# Binder design against a DUF4123 domain-containing protein from Paracoccus kondratievae

Target sequence: MMWIDGRSDLEDAPIYFRFYDPRVMIDCFEALDPAHLASLLQPVQHLALPLSPMMGESCGISPLAPRSAFRERVLTIDCPAHGQEPAVTTFRISGHEFQAFGTLQRQRATRKLARELHQIHPHLPDSLILHTARLAADRAGHYGLESIRQVHLYAECMLWHGDDFDRRIPQARLVLMKDDMLAWRKAAALEAWFVASKTTAPTMPRHEQV

Starting minibinder: NDDVLAVIRLLFQFGGLKRLRIRVEEDDDKITIYISAEDKYDDDDERIYIIIIIDKDNNVTLIMFIE

A model of the two together, with the target as the first chain:
């Protein structure tokens, strides 16, 4: 283990934390009970976390905003005095803390997807990009497509064919409904269909006409 | 300093970093340690920056950001 070994109350399994990553540190402030957070930060009196687009939703800035919009935004924390308590290298987390981390990680992955889609489709409205990223992250998982590349493919299908392409287009639905297929094979089949579908219907969805 | 070592141990229990760079500045009032590195297991080319400031009273300030 490269990190402080945290364990869920509901499952007795080690959890790897990258505490050198400021995104993980922000997640700790949102997910951990105050006592666990205080134990984690034992040696530190003052913590400053300059914000970026990849950091939580606490700043109220669009995840699609340029990095300059974050330039003077800093999360600062004055930590309680710790003088007599030893630094903690391992601790246990509760089931609800573990679930909160999972939710925050999914939100961060969704924002990364939105930024990637925006980079590829800079002419599409920000609201469409953000909506598609959130919906794709949720719906692709229902079909077993969980990697960022697989969710990205799903999101591109949604942008091109509409949010409901999985229900409305038989060829896509047949691929996605193959529950016994390994995820990478399903994604490859979906991509093959998607590429072919663009040659027979070359017009981007209704928003592309800018 | 034992407090600095505790912060470093917390942050850098290893092998998740590459292209690690460390610079130390000291004046009469404080020690400042500048650390930057990349996450070995993250396929983004983001660079992690950590600044540790230890004042005369051994108060530790930690600043952490990306890029």
């Amino acid at each position: 283990m490269m990190w402080i070994d945290g364990r869920s109350d509901l499952e007795d399994a080690p959890i790897y934390f990258r505490f050198y990553d400021p995104r993980v540190m922000i997640d700790c402030f949102e997910a951990l009970d105050p006592a666990h957070l205080a134990s984690l930060l034992q040696p530190v009196q003052h913590l400053a976390l300059p914000l970026s687009p990849m950091m939580g939703e606490s700043c109220g800035i669009s995840p699609l905003a340029p990095r300059s919009a974050f330039r003077e935004r800093v999360l600062t924390i004055d930590c309680p005095a710790h003088g007599q308590e030893p630094a903690v290298t391992t601790f246990r987390i509760s089931g609800h803390e573990f679930q909160a981390f999972g939710t925050l990680q999914r939100q961060r992955a969704t924002r990364k997807l939105a930024r990637e889609l925006h980079q590829i489709h800079p002419h599409l409205p920000d609201s469409l990009i953000l909506h598609t990223a959130r919906l794709a992250a949720d719906r692709a998982g229902h079909y077993g497509l969980e990697s960022i590349r697989q969710v990205h493919l799903y999101a591109e299908c949604m942008l091109w064919h509409g949010d409901d392409f999985d229900r409305r287009i038989p060829q896509a639905r047949l691929v996605l409904m193959k529950d016994d297929m390994l995820a990478w094979r399903k994604a490859a089949a979906l991509e093959a269909w998607f590429v072919a579908s663009k040659t027979t219907a070359p017009t981007m969805p209704r928003h592309e006409q800018v | 300093n034992d407090d600095v070592l505790a912060v470093i141990r917390l942050l850098f229990q290893f092998g998740g970093l590459k292209r690690l760079r460390i610079r130390v500045e000291e004046d009469d009032d404080k020690i400042t340690i500048y650390i930057s590195a990349e996450d070995k297991y993250d396929d983004d080319d983001e660079r992690i920056y950590i600044i540790i400031i230890i004042d005369k009273d051994n108060n530790v300030t930690l600043i952490m950001f990306i890029e």

All structures and outcomes here are computed predictions, not experimental measurements.

## Alanine in place of Glu67

The starting binder serves as the template, meaning the best design so far. Its Glu67 only grazes the target's Arg67. With alanine there, the predicted hold is neither firmer nor looser. Ala67 makes no lasting contact, neighboring contacts shift to little effect, and the template stands.

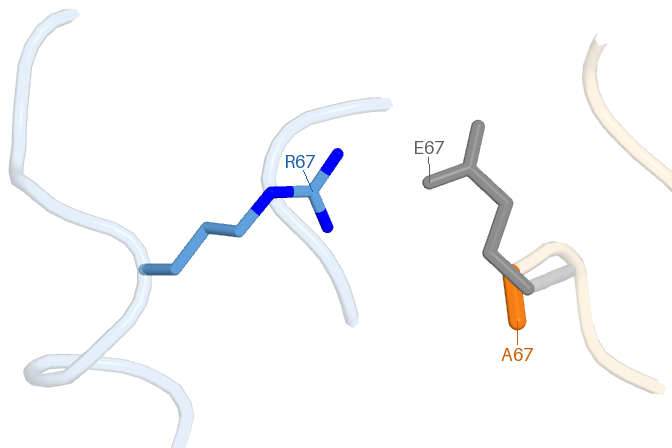
Alanine (orange) in place of the binder's Glu67 (gray), with target Arg67 (blue). Each close-up shows one of several predicted models, with close polar atoms joined by dashes; the discussion ignores those that don't recur across predictions.

## Proline in place of Gly16

Gly16, in a binder loop, brushes target Tyr20. Proline here is predicted to favor binding and joins the template. Pro16 rests against target Tyr16 and Tyr20, and binder Phe12 also gains contact with Tyr20. The ring probably adds nonpolar surface while stiffening a flexible loop.

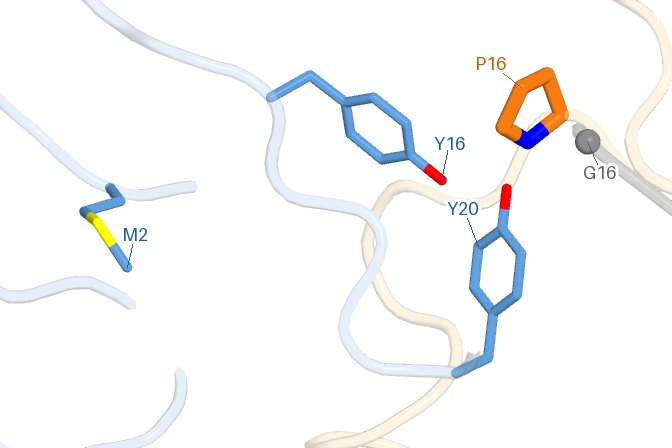
Proline in place of Gly16, with target Met2, Tyr16 and Tyr20.

## Alanine in place of Glu67, with Pro16 present

Binder Glu67 now has no steady partner. Relative to this template, alanine makes the modelled interaction weaker and is discarded. Ala67 is equally unengaged, so the contacts do not explain why a previously neutral replacement now costs something.

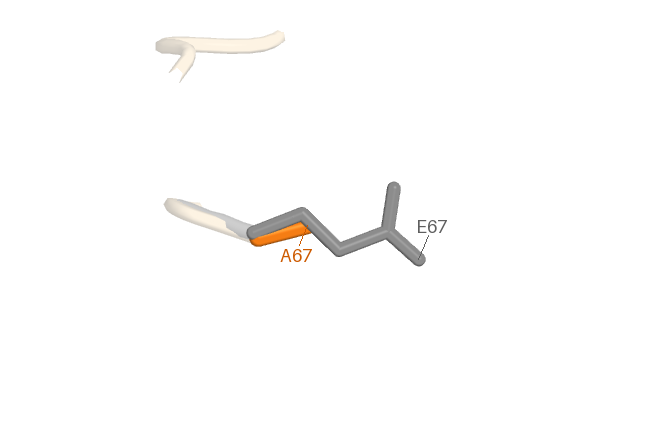
Alanine in place of Glu67, with no target residue near enough to draw.

## Isoleucine in place of Lys40

The binder's loop residue Lys40 keeps no contact with the target. If isoleucine is introduced, the predicted verdict is no change, and lysine stays. Ile40 finds no partner either, which probably explains the indifference.

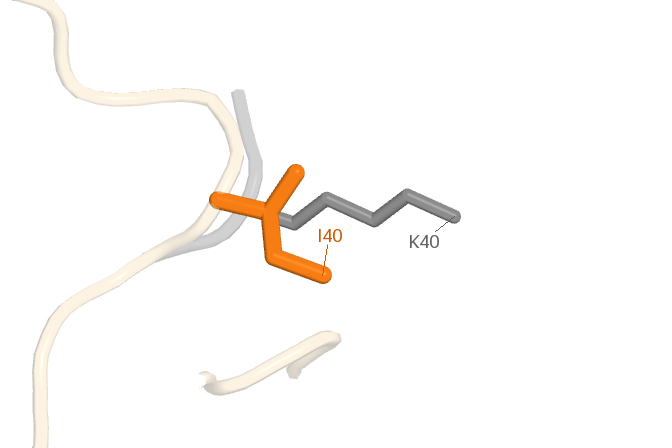
Isoleucine in place of Lys40, with no target residue close enough to show.

## Aspartate in place of Leu11

Leu11, in the binder's helix, lies against target Phe19. With aspartate, the predicted hold is far looser than the template's, so leucine stays. No reliable bound arrangement emerges. A likely cause is the cost of burying a charge beside an aromatic ring.

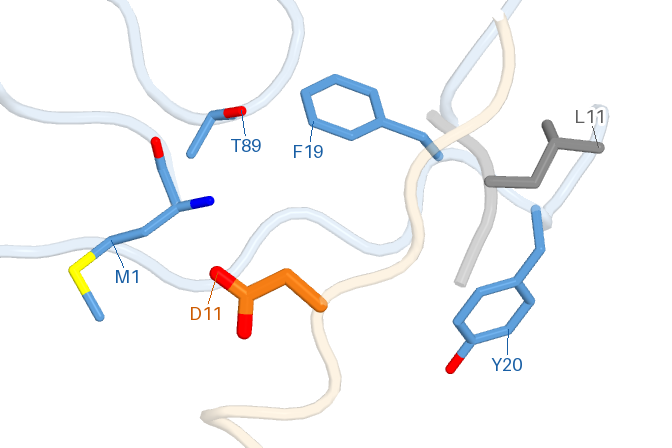
Aspartate in place of Leu11, overlaid on the earlier design's pose, with target Met1, Phe19, Tyr20 and Thr89.

## Valine in place of Leu10

In the same helix, Leu10 touches target Leu40. Valine is predicted to disfavor binding and is not kept. Val10 has no steady contact, apparently being too short to reach; its branching near the backbone also suits helices less well.

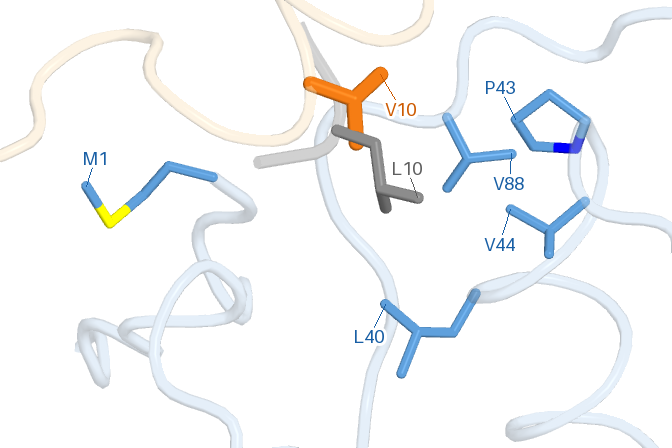
Valine in place of Leu10, with target Met1, Leu40, Pro43, Val44 and Val88.

## Aspartate in place of Glu46

Glu46, on the binder's third strand, forms a salt bridge with target Arg23 and touches Met54. Aspartate makes the modelled interaction neither stronger nor weaker, so the template retains glutamate.

Asp46 preserves both contacts, suggesting that a shorter acid suffices. Elsewhere, binder Phe12 and Pro16 lose their packing against the target's tyrosines, while binder Phe14 meets target Phe19.

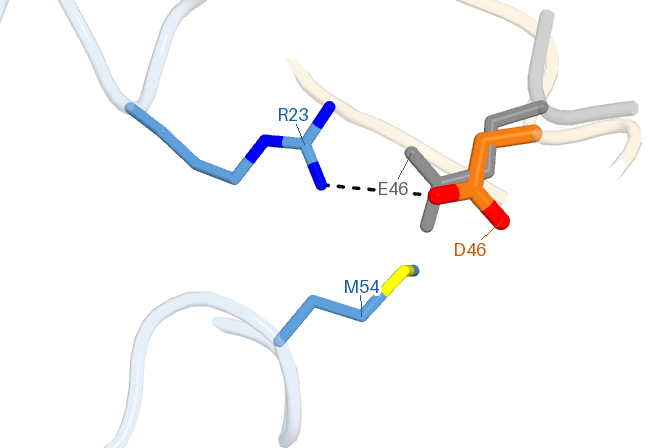
Aspartate in place of Glu46, with target Arg23 and Met54.

## Tryptophan in place of Phe12

Phe12, in the binder's helix, leans on target Tyr20. If tryptophan is introduced, the predicted verdict is impairment, and phenylalanine stays.

Trp12 holds no steady contact, and binder Pro16 also leaves Tyr20. New contacts elsewhere, including binder Phe14 on Tyr20 and a salt bridge from binder Asp42 to target Lys112, do not compensate. The larger ring may not fit.

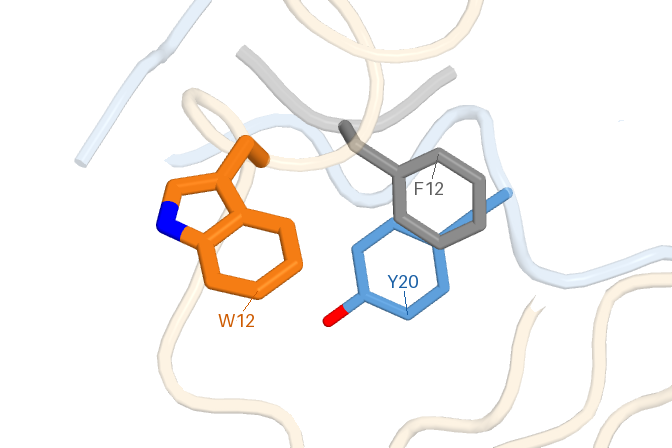
Tryptophan in place of Phe12, with target Tyr20.

## Threonine in place of Leu62

Leu62, on the binder's fourth strand, nestles against target Val44 and Leu47, while its backbone hydrogen-bonds to those of His46 and Ala48. Judged against the template, the threonine design's predicted hold is far looser, and it is dropped.

The complex cannot be modelled with confidence. Smaller and more polar, threonine probably removes hydrophobic support for the pairing of binder and target strands.

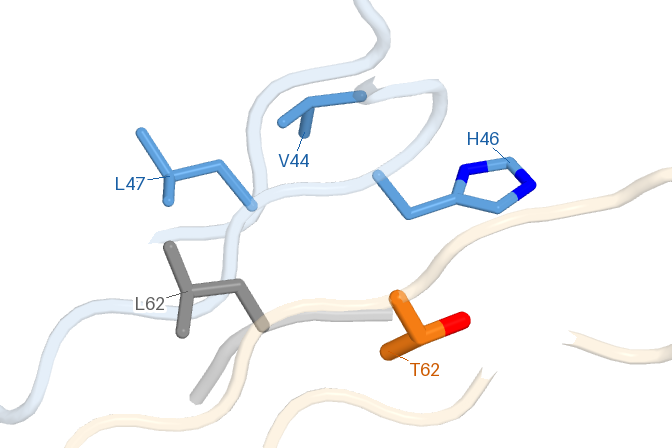
Threonine in place of Leu62, with target Val44, His46 and Leu47.

## Tryptophan in place of Ile48

Ile48, on the binder's third strand, contacts target Tyr20. Tryptophan here disfavors predicted binding, so isoleucine remains.

Trp48 still touches Tyr20, while binder Phe12 and Pro16 lose their tyrosine contacts and binder Phe14 reaches target Phe19. Crowding is plausible, but the same shifts accompany the neutral Asp46 design, so they alone cannot explain the decline.

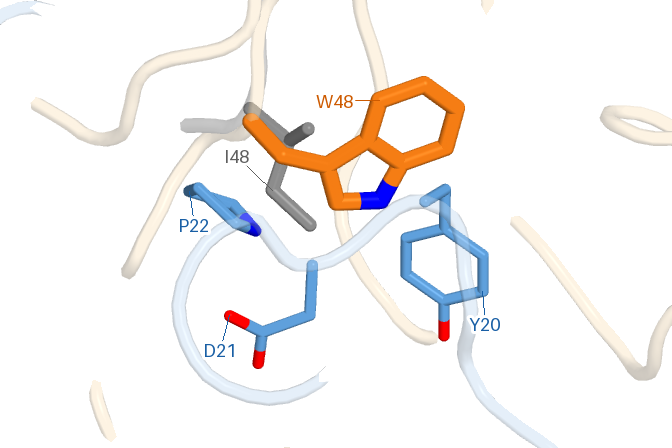
Tryptophan in place of Ile48, with target Tyr20, Asp21 and Pro22.

## Tyrosine in place of Leu17

The binder's loop residue Leu17 also sits against target Tyr20. Relative to the template, tyrosine makes the computed interaction much weaker and is rejected. No dependable placement on the target is found; the long, polar-tipped ring may be too bulky for this spot.

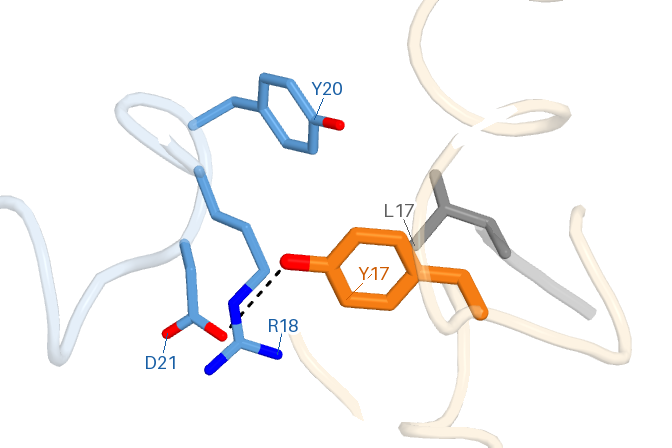
Tyrosine in place of Leu17, with target Arg18, Tyr20 and Asp21.

## Leucine in place of Ile63

Ile63, on the binder's fourth strand, covers target Ala48 and Pro50. If leucine is introduced, the predicted verdict is severe impairment, and isoleucine stays.

The bound structure becomes uncertain. Since the two residues are isomers, shape is the likely cause: isoleucine branches next to the backbone, which favors a strand.

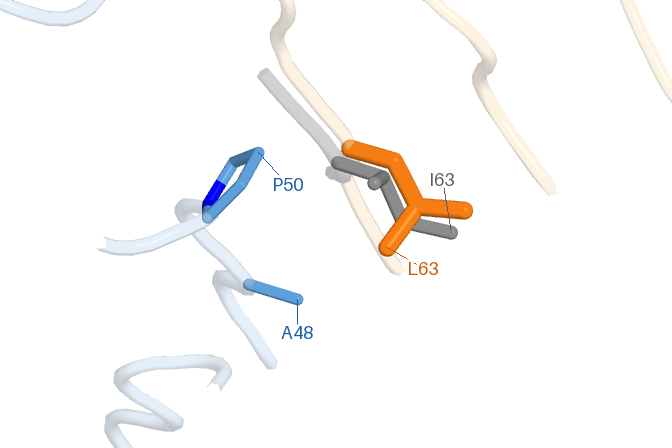
Leucine in place of Ile63, with target Ala48 and Pro50.

## Glutamine in place of Glu46

The template's Glu46 pairs with target Arg23 and lies against Met54. With glutamine, the expected hold is looser, so the template is unchanged.

Gln46 only skims both partners, and binder Phe12, Phe14 and Pro16 lose contacts with target tyrosines. Because aspartate is tolerated and the uncharged amide is not, charge appears to matter more than length.

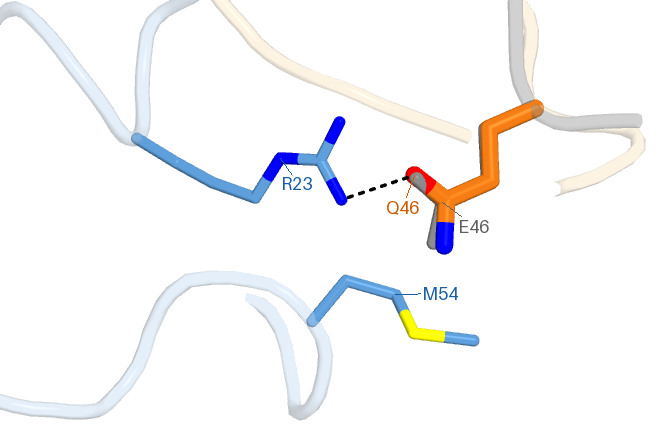
Glutamine in place of Glu46, with target Arg23 and Met54.

## Proline in place of Leu17

Binder Leu17 follows Pro16 and touches target Tyr20. Proline at this position favors predicted binding and enters the template alongside Pro16.

Pro17 keeps the Tyr20 contact, and binder Leu11 gains a backbone-to-backbone hydrogen bond with that tyrosine. Binder Ala6 and Gln13 meet target Pro43 and Phe19, respectively. Meanwhile Pro16 loses its tyrosine contacts, and binder Asp44 its salt bridge to target Lys112. Unlike bulky tyrosine, compact proline may set the loop in a shape that seats the helix better.

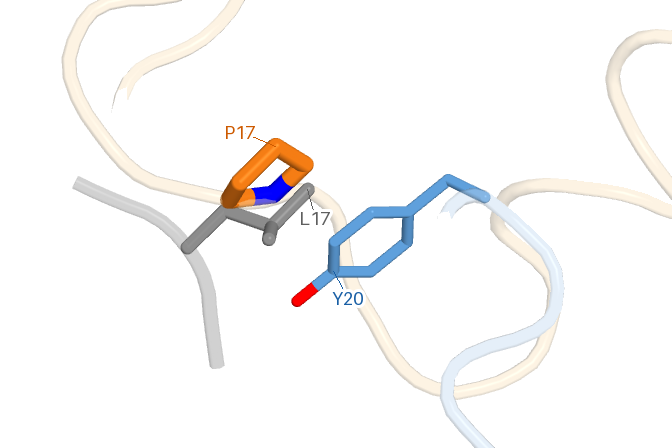
Proline in place of Leu17, with target Tyr20.

## Valine in place of Ile66

Ile66, on the binder's fourth strand, touches target Pro22, Arg23 and Met54. Valine leaves the modelled interaction about as strong as the template's and is not adopted. Val66 keeps the same partners, so isoleucine's extra carbon seems dispensable.

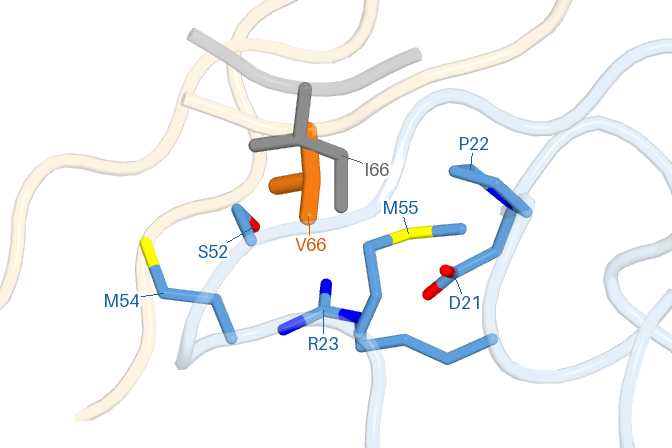
Valine in place of Ile66, with target Asp21, Pro22, Arg23, Ser52, Met54 and Met55.

## Tryptophan in place of Phe65

On the same binder strand, Phe65 rests on target Pro50. If tryptophan is introduced, the predicted verdict is improvement, and the replacement is kept. Trp65 stays on Pro50, and binder Asn59 gains contact with target Gln45. Aromatic faces pack well against proline, and the broader ring probably covers it more fully.

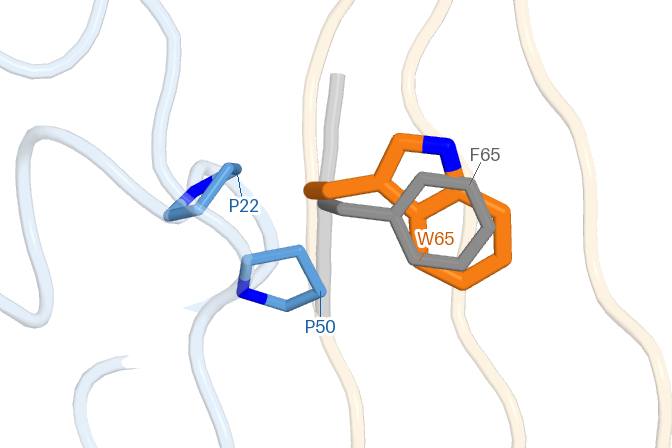
Tryptophan in place of Phe65, with target Pro22 and Pro50.

## The resulting binder

The best design has proline in place of both Gly16 and Leu17, and tryptophan in place of Phe65. It is predicted to bind far better than the starting binder, with a confidently modelled interface.

Final sequence: NDDVLAVIRLLFQFGPPKRLRIRVEEDDDKITIYISAEDKYDDDDERIYIIIIIDKDNNVTLIMWIE

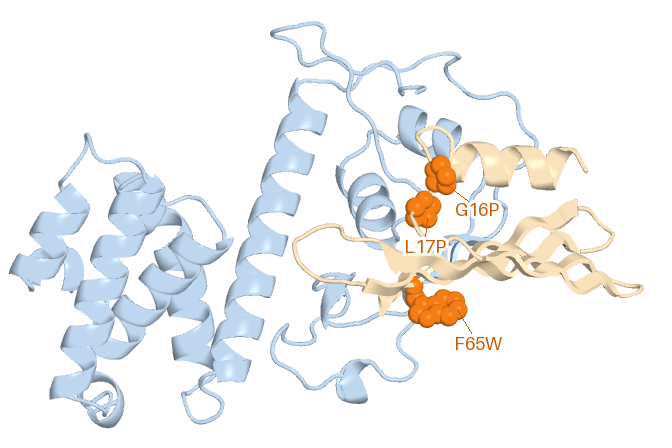
The whole final complex, with the target pale blue, the binder pale orange and the side chains that differ from the start as orange spheres.

## What this target wants from a binder

The predictions favor a binder strand, residues 60 to 66, whose backbone pairs with target Gln45, His46 and Ala48. Its preferred side chains are largely hydrophobic: leucine at 62, isoleucine at 63, tryptophan at 65, and isoleucine or valine at 66. Binder Met64 also packs extensively, though no design tests it.

Around target Phe19 and Tyr20, they favor binder Leu11, Phe12 and Ile48, with prolines at 16 and 17. Binder Leu10 supplies the reach to target Leu40, and an acid of either length at binder position 46 complements target Arg23.

On the binder, the predictions argue against shortening residue 10, placing an acid at 11, removing the charge at 46, using a small polar residue at 62 or moving the branch at 63. Larger aromatic rings are best avoided at 12, 17 and 48, all of which border target Tyr20.